The binder covers a patch of the bacterial mRNA interferase YafO where acidic side chains on helices lie beside a loop bearing methionine and tryptophan, close to the end of the chain. The binder is a nanobody, which meets this surface with its three CDR loops and part of its framework.

Target sequence: MALTAEYSHVTWDSFFQPTFAVYPELESQLQAEFITYKSTGAPSNLLGRDAPFDFPPFAVDANVQHIHVNLHFQLTWSARQENYNRTSDHYLIYTEHMWDSGRFLLMGLITPAHERMPARDTRLLSYFSEVAEDFHAS

Starting nanobody: QVQLQESGGGLVQAGGSLRLSCAASGTTLRIVMAGWYRQAPGKEREFVATITSGGRTNYADSVKGRFTISRDNAKNTVYLQMNSLKPEDTAVYYCAVAPGPRRPNAYWGQGTQVTVSS

Predicted starting complex, target first:
């Protein structure tokens, strides 16, 4: 089964371009490693904990998920470390299409996540949920 | 398992209206998202409309203002009201349902034919 991952052009300027300007190789690296990870299930040195958002219900229903990303100046995860324990303050926000299994949309790189997506402020997550819903409608 | 029963298709003259229904049945069912797609002969299946559990709707540009998707949660039924029909709306219309969050298995109906004559 061929998997695809596309960057959202709706969110590109605000949520990817600033990071990729600093780390220009990351654009292709992140996309390729995401596809490899989803295809194989194997942990990577770049992509760590992969989890859905469990709250609020609108994000759950929109299938909004996140992966912790080890940006090149942050962390070194050991090879023995379980994927769930590979955590960081940098989230790749993504979704999988509701009807086309294996078709993913990458919606943003959020850093620092604890400041920009705190549990009590769901505005950014609401925005990504709408982006995900628009993607499901395609 | 989820089963979908589509109905309401048929032949109609241009400018006319049809209402499609898609009744979902199954054991433990909450529809988090539902939609309508259509496929004309020799063309790829195309998006028509979606509705979320919260009632947010999306439409293809070609149908905005003419088609309305809605749902009745008590009946687990999704509707597509199609007004001002045009010959280019002629297609088999498929209902699609996502029956829970993070469920990888989407369900599709068998399709219902809509034919719009000039």

None of these nanobodies has been made or assayed, so all structures and binding effects are predictions. Residues are numbered sequentially along each chain, not by an antibody scheme. Every change is in the nanobody, and each step is compared with the parent, the best design up to that point.

## Step 1: CDR1 and the start of CDR3

Is R30->K/V97->I/A98->L better than the parent, worse, or tied? Worse, by a large predicted margin.

In the parent, R30 forms a salt bridge with target D61, A98 rests against target M98 and W99, and V97 only grazes W99. The variant has no reliable modelled placement. Leucine may be too bulky for the alanine's space, but the three changes cannot be judged separately.

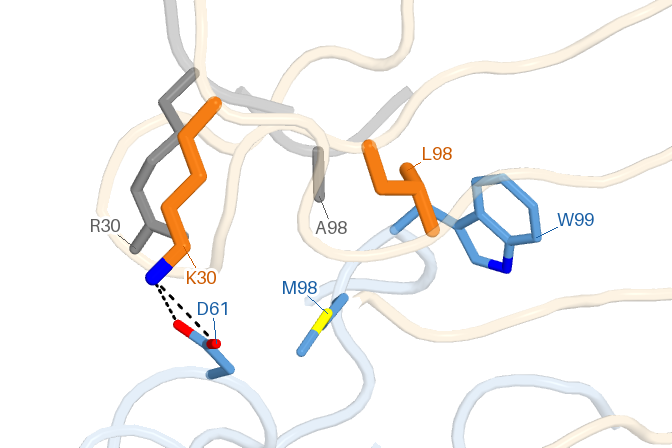
A98->L and R30->K beside target D61, M98 and W99, with old side chains gray, new ones orange and target residues blue. Here and below, any dashes link polar atoms that lie close in one sampled model; only those that persist from model to model count as bonds in the text.

## Step 2: Two arginines and an alanine

True or false: R30->K/A34->S/R102->L weakens predicted binding? True, and greatly.

The parent's R102 lies against target P52 and hydrogen bonds to the backbone of target F53, a bond that a leucine side chain cannot make. The changes also alter the partner of target D61 and an alanine at the edge of target W99. With no dependable structure for the variant, the cause stays open.

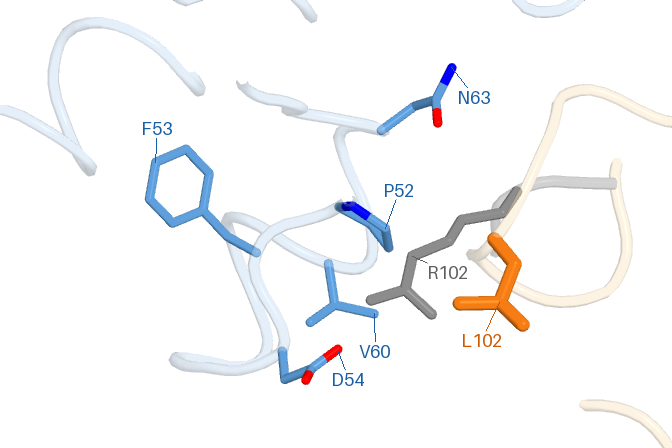
R102->L with target P52, F53, D54, V60 and N63.

## Step 3: CDR1 and CDR2

Would you expect A34->S/T52->V/R56->K to bind more tightly or more loosely than the parent? More loosely, according to the prediction.

The parent's T52 touches target E133, while R56 lies along target E130 and forms salt bridges with E133 and D134. Lysine keeps the charge but may span two carboxylates less well than arginine's broad tip. This is only an inference, since the variant's position on the target is uncertain.

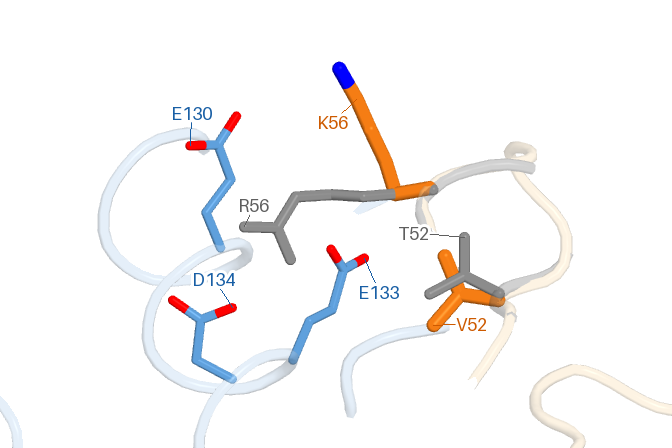
R56->K and T52->V near target E130, E133 and D134, with the variant laid onto the parent's pose.

## Step 4: Position 58

Which describes N58->L: better, worse or a tie? Better, in the prediction.

The asparagine hydrogen bonds to target D134 and touches target A137. Leucine gives up the bond and packs against D134, while nanobody Y37 gains a hydrogen bond to the backbone of target A137. Nonpolar packing may be worth more here than a bond that competes with water. This variant becomes the parent.

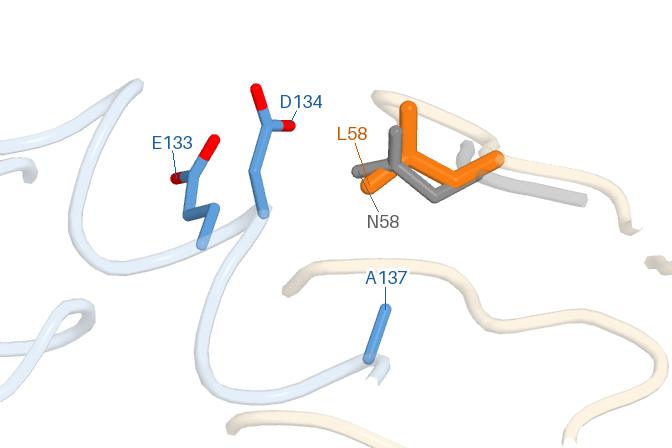
N58->L with target E133, D134 and A137.

## Step 5: Position 106

Is it true that A106->Y makes a weaker binder? No, predicted binding barely shifts.

Both alanine and tyrosine lie against target W99. There seems to be room for a ring, though it brings no evident advantage in this setting. The change is not kept.

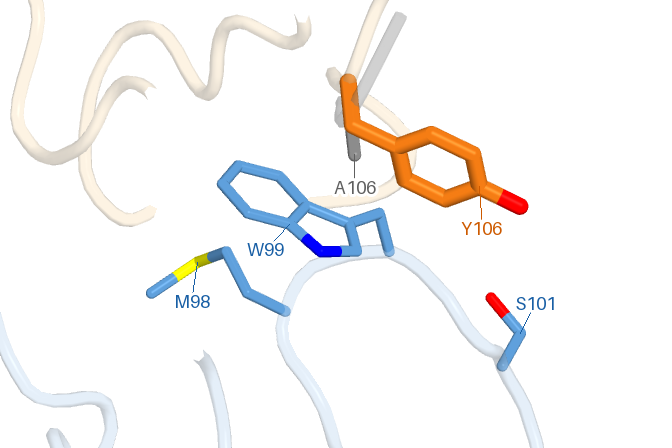
A106->Y with target M98, W99 and S101.

## Step 6: Positions 35, 97 and 103

Does G35->I/V97->N/R103->Y tighten or loosen binding? It loosens predicted binding considerably.

I35 presses on target W99, which glycine hardly reaches, and position 97 stays marginal. Y103 loses the arginine's slight contact with target N63. Nanobody M33 gains target E133, but Y37 loses its bond to the backbone of target A137. Crowding near W99 or the loss of a positive charge could each contribute.

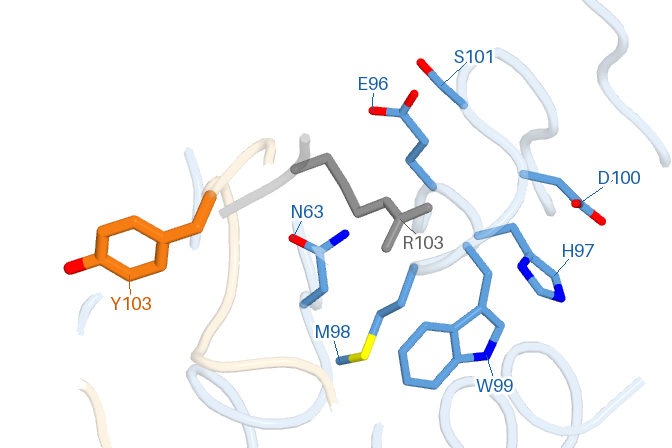
R103->Y with target N63 and the stretch from E96 to S101.

## Step 7: Three hydrophobic swaps

How would you class M33->I/A96->W/V97->L: better, worse or tied? It is computed to be far worse.

The parent's M33 reaches target M98, W99 and H136, whereas isoleucine keeps only M98. Nanobody W96 still meets target W99, but L97 has no stable contact and nanobody A98 loses target M98. A flexible methionine and a small alanine plausibly fit this loop better than branched or bulky replacements.

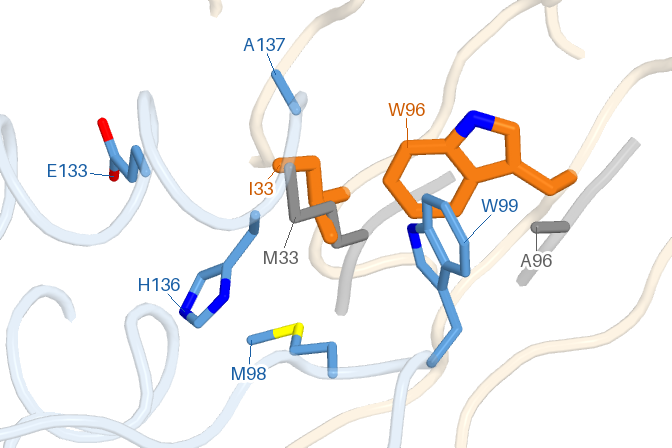
M33->I and A96->W with target M98, W99, E133, H136 and A137.

## Step 8: An isoleucine and two glycines

True or false: T50->I/S53->G/P101->G lowers predicted affinity? True, it falls.

I50 keeps the threonine's contact with target A137. G53 loses the serine's hydrogen bond to target D61, and G101 trades proline's packing against target V60 for a faint touch of N63. Nanobody Y37 also loses its bond to target A137. The missing contacts and floppier loops are both possible causes.

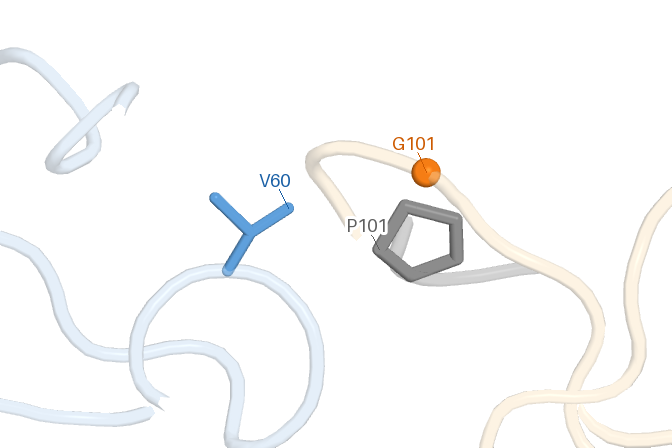
P101->G beside target V60.

## Step 9: Three larger side chains

Can you tell whether V32->H/A96->F/A106->M holds the target more tightly or more loosely? Much more loosely, as modelled.

In the parent, V32 sits against target D61, and A96 and A106 both touch target W99. Enlarging all three may overfill the interface, but the variant yields no trustworthy arrangement in which to check this.

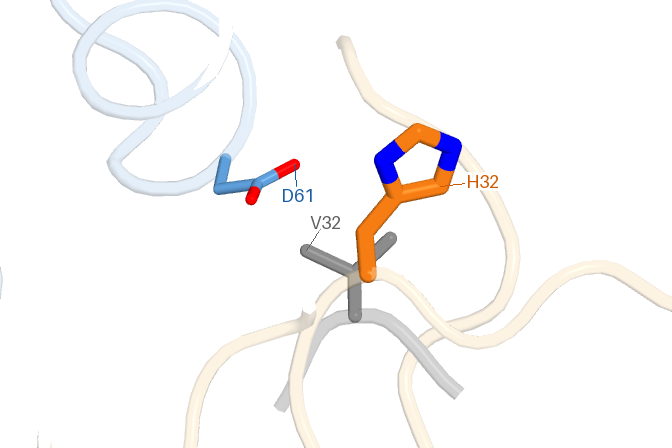
V32->H beside target D61.

## Step 10: CDR2 and late CDR3

Does T52->S/P104->L/A106->Y come out better, worse or level? Better, by prediction.

S52 keeps the contact with target E133, and position 104 has no stable contact before or after. Y106 still packs against target W99 and adds a hydrogen bond to target S101. Elsewhere, nanobody M33 gains target E133, F47 gains target S138, Y37 moves its bond from the backbone of target A137 to that of S138, and P101 leaves target V60.

Since A106->Y alone ties in step 5, the gain appears to need at least one of its companions, perhaps through a small resettling of the interface. All three carry forward.

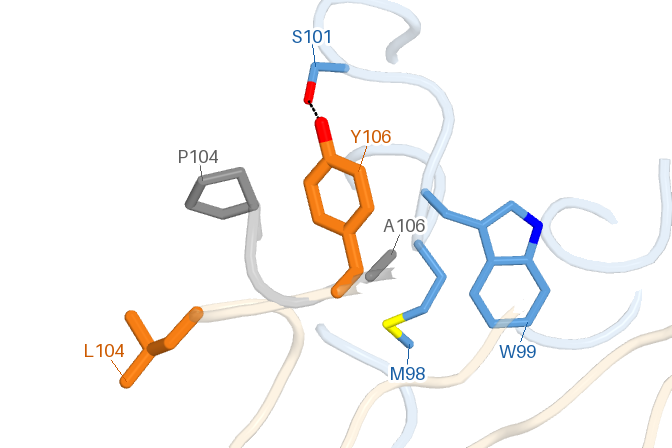
A106->Y and P104->L with target M98, W99 and S101.

## Step 11: Two reversions and a glycine

Is it true that L58->N/R102->G/Y106->A weakens binding? Yes, predicted binding drops sharply.

N58 keeps target A137 but loses D134, and A106 keeps target W99 but loses the bond to S101. G102 gives up all the arginine's contacts, which in this parent involve target P52, F53, V60 and N63 and a salt bridge with D54. Nanobody Y37 and F47 also let go of target S138. The losses are too widespread to assign to one change.

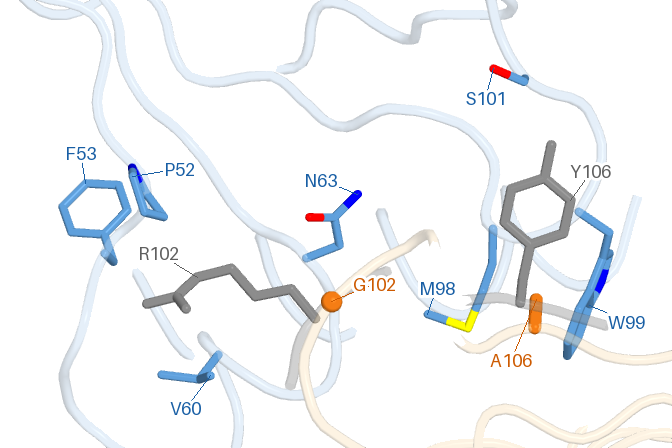
R102->G and Y106->A with target P52, F53, V60, N63, M98, W99 and S101.

## Step 12: Position 103

Would R103->G bind more tightly or more loosely than the parent? Far more loosely, the prediction says.

In this parent, R103 forms a salt bridge with target E96, lies against target N63 and M98, and hydrogen bonds to target S101 and the backbone of H97 and M98. Glycine keeps none of this, and nanobody Y37, F47 and T50 lose contacts too. The arginine probably anchors this conformation of CDR3, though glycine's flexibility may add to the cost.

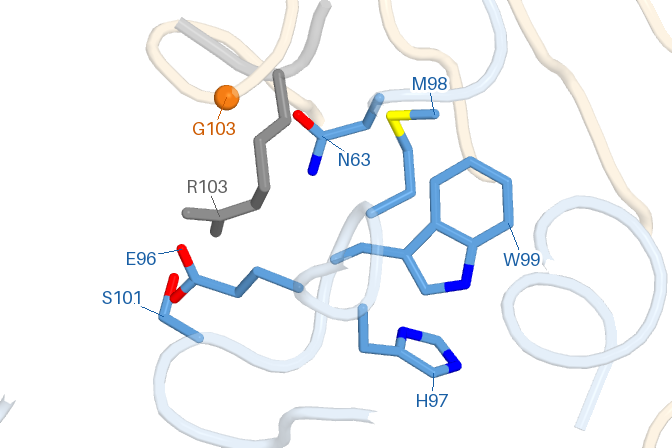
R103->G with target N63, E96, H97, M98, W99 and S101.

## Step 13: Leucine in CDR2

Is S53->L better, worse or a tie? Much worse, as computed.

The parent's serine nestles against target D61 and hydrogen bonds to it. Leucine has no hydroxyl and would put a bulky nonpolar group beside the carboxylate. That is a likely explanation, although the variant cannot be placed with confidence.

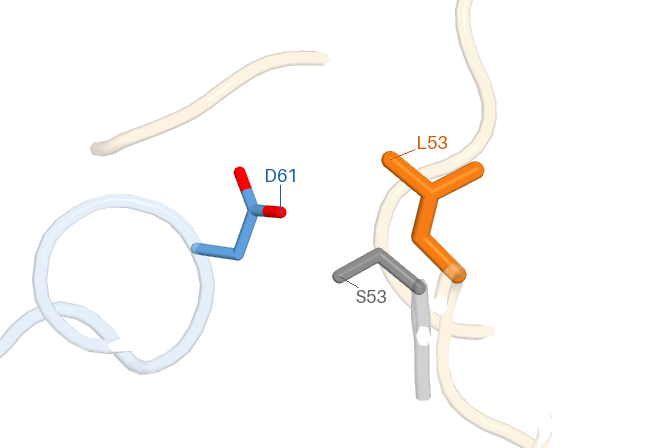
S53->L beside target D61.

## Step 14: The middle of CDR3

True or false: P99->L/R102->G/N105->S makes a weaker binder? False, it is predicted to be stronger.

Nanobody positions 99 and 105 have no lasting target contact in either design, and G102 exchanges the arginine's network for a light touch of target V60. However, nanobody L104 now packs against target D61 and N63, and the backbone of V97 hydrogen bonds to target W99. The nanobody loses R30's salt bridge with target D61, Y37's hydrogen bond to target W99 and R103's packing against target N63.

Contacts at the changed positions do not explain the gain. Removing a proline and adding a glycine may let CDR3 settle differently. All three changes enter the parent.

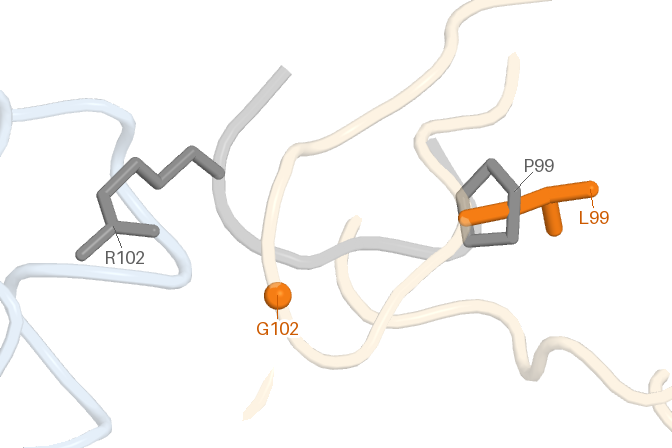
R102->G and P99->L, with the old binder laid onto the new pose and no target residue near enough to draw.

## Step 15: Aspartate in CDR2

Do you expect a tighter or a looser hold from S53->D? The predicted hold is looser.

The serine's hydrogen bond to target D61 gives way to a negative charge close to that same carboxylate, and nanobody S52 loses target E133. Repulsion is the likely cost. Together with step 13, this suggests that the site suits a small hydrogen bond donor.

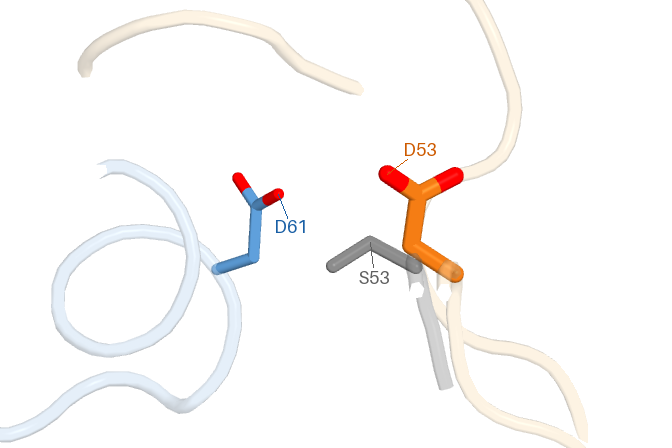
S53->D beside target D61.

## Step 16: Positions 52, 56 and 107

Where does S52->H/R56->K/Y107->W fall: better, worse or tied? Far worse, in the prediction.

The parent's S52 touches target E133, R56 pairs with target E133 and D134, and Y107 only brushes target W99. No dependable complex emerges for the variant. R56->K also accompanies a loss in step 3, but position 52 changes both times, so lysine cannot take the blame alone.

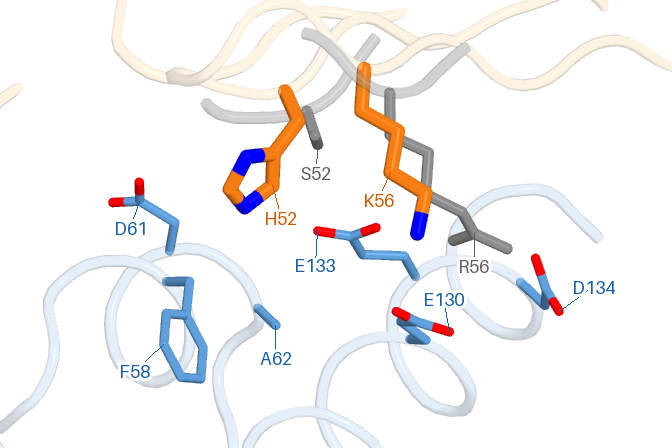
R56->K and S52->H with target F58, D61, A62, E130, E133 and D134.

## What the target asks of a binder

The best design comes from step 14 and carries T52->S/N58->L/P99->L/R102->G/P104->L/N105->S/A106->Y. It is predicted to be far better than the start, and its interface is modelled with confidence.

Final nanobody: QVQLQESGGGLVQAGGSLRLSCAASGTTLRIVMAGWYRQAPGKEREFVATISSGGRTLYADSVKGRFTISRDNAKNTVYLQMNSLKPEDTAVYYCAVALGPGRLSYYWGQGTQVTVSS

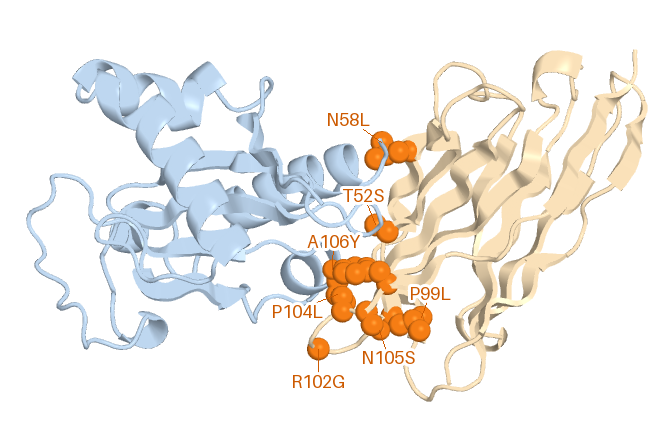
The whole final complex, with the target pale blue, the binder pale orange and side chains that differ from the start as orange spheres.

The predictions favor a close-fitting cradle for target M98 and W99. The nanobody builds it from aromatic Y37, Y106 and W108, flexible M33, and small T50, A96 and A98. At the target's chain end, nanobody Y37 bonds to the backbone while F47 and L58 supply nonpolar packing, and leucine at 58 is the only improvement isolated by a single change.

On the acidic helices, the favored design offers R56 to target E133 and D134, a small S52 beside E133, and the hydroxyl of S53 to target D61, with nanobody V32 and L104 packed alongside. What CDR3 needs seems to depend on its shape: R102 can go in the right company, and R103 matters greatly in step 12 yet is not among the final design's main contacts.

The predictions argue against a bulky nonpolar or acidic side chain at nanobody position 53 and against glycine at 103. Less certainly, because those changes come in groups, they also disfavor replacing M33 or R56 and enlarging the small nanobody residues at 35, 96 and 98.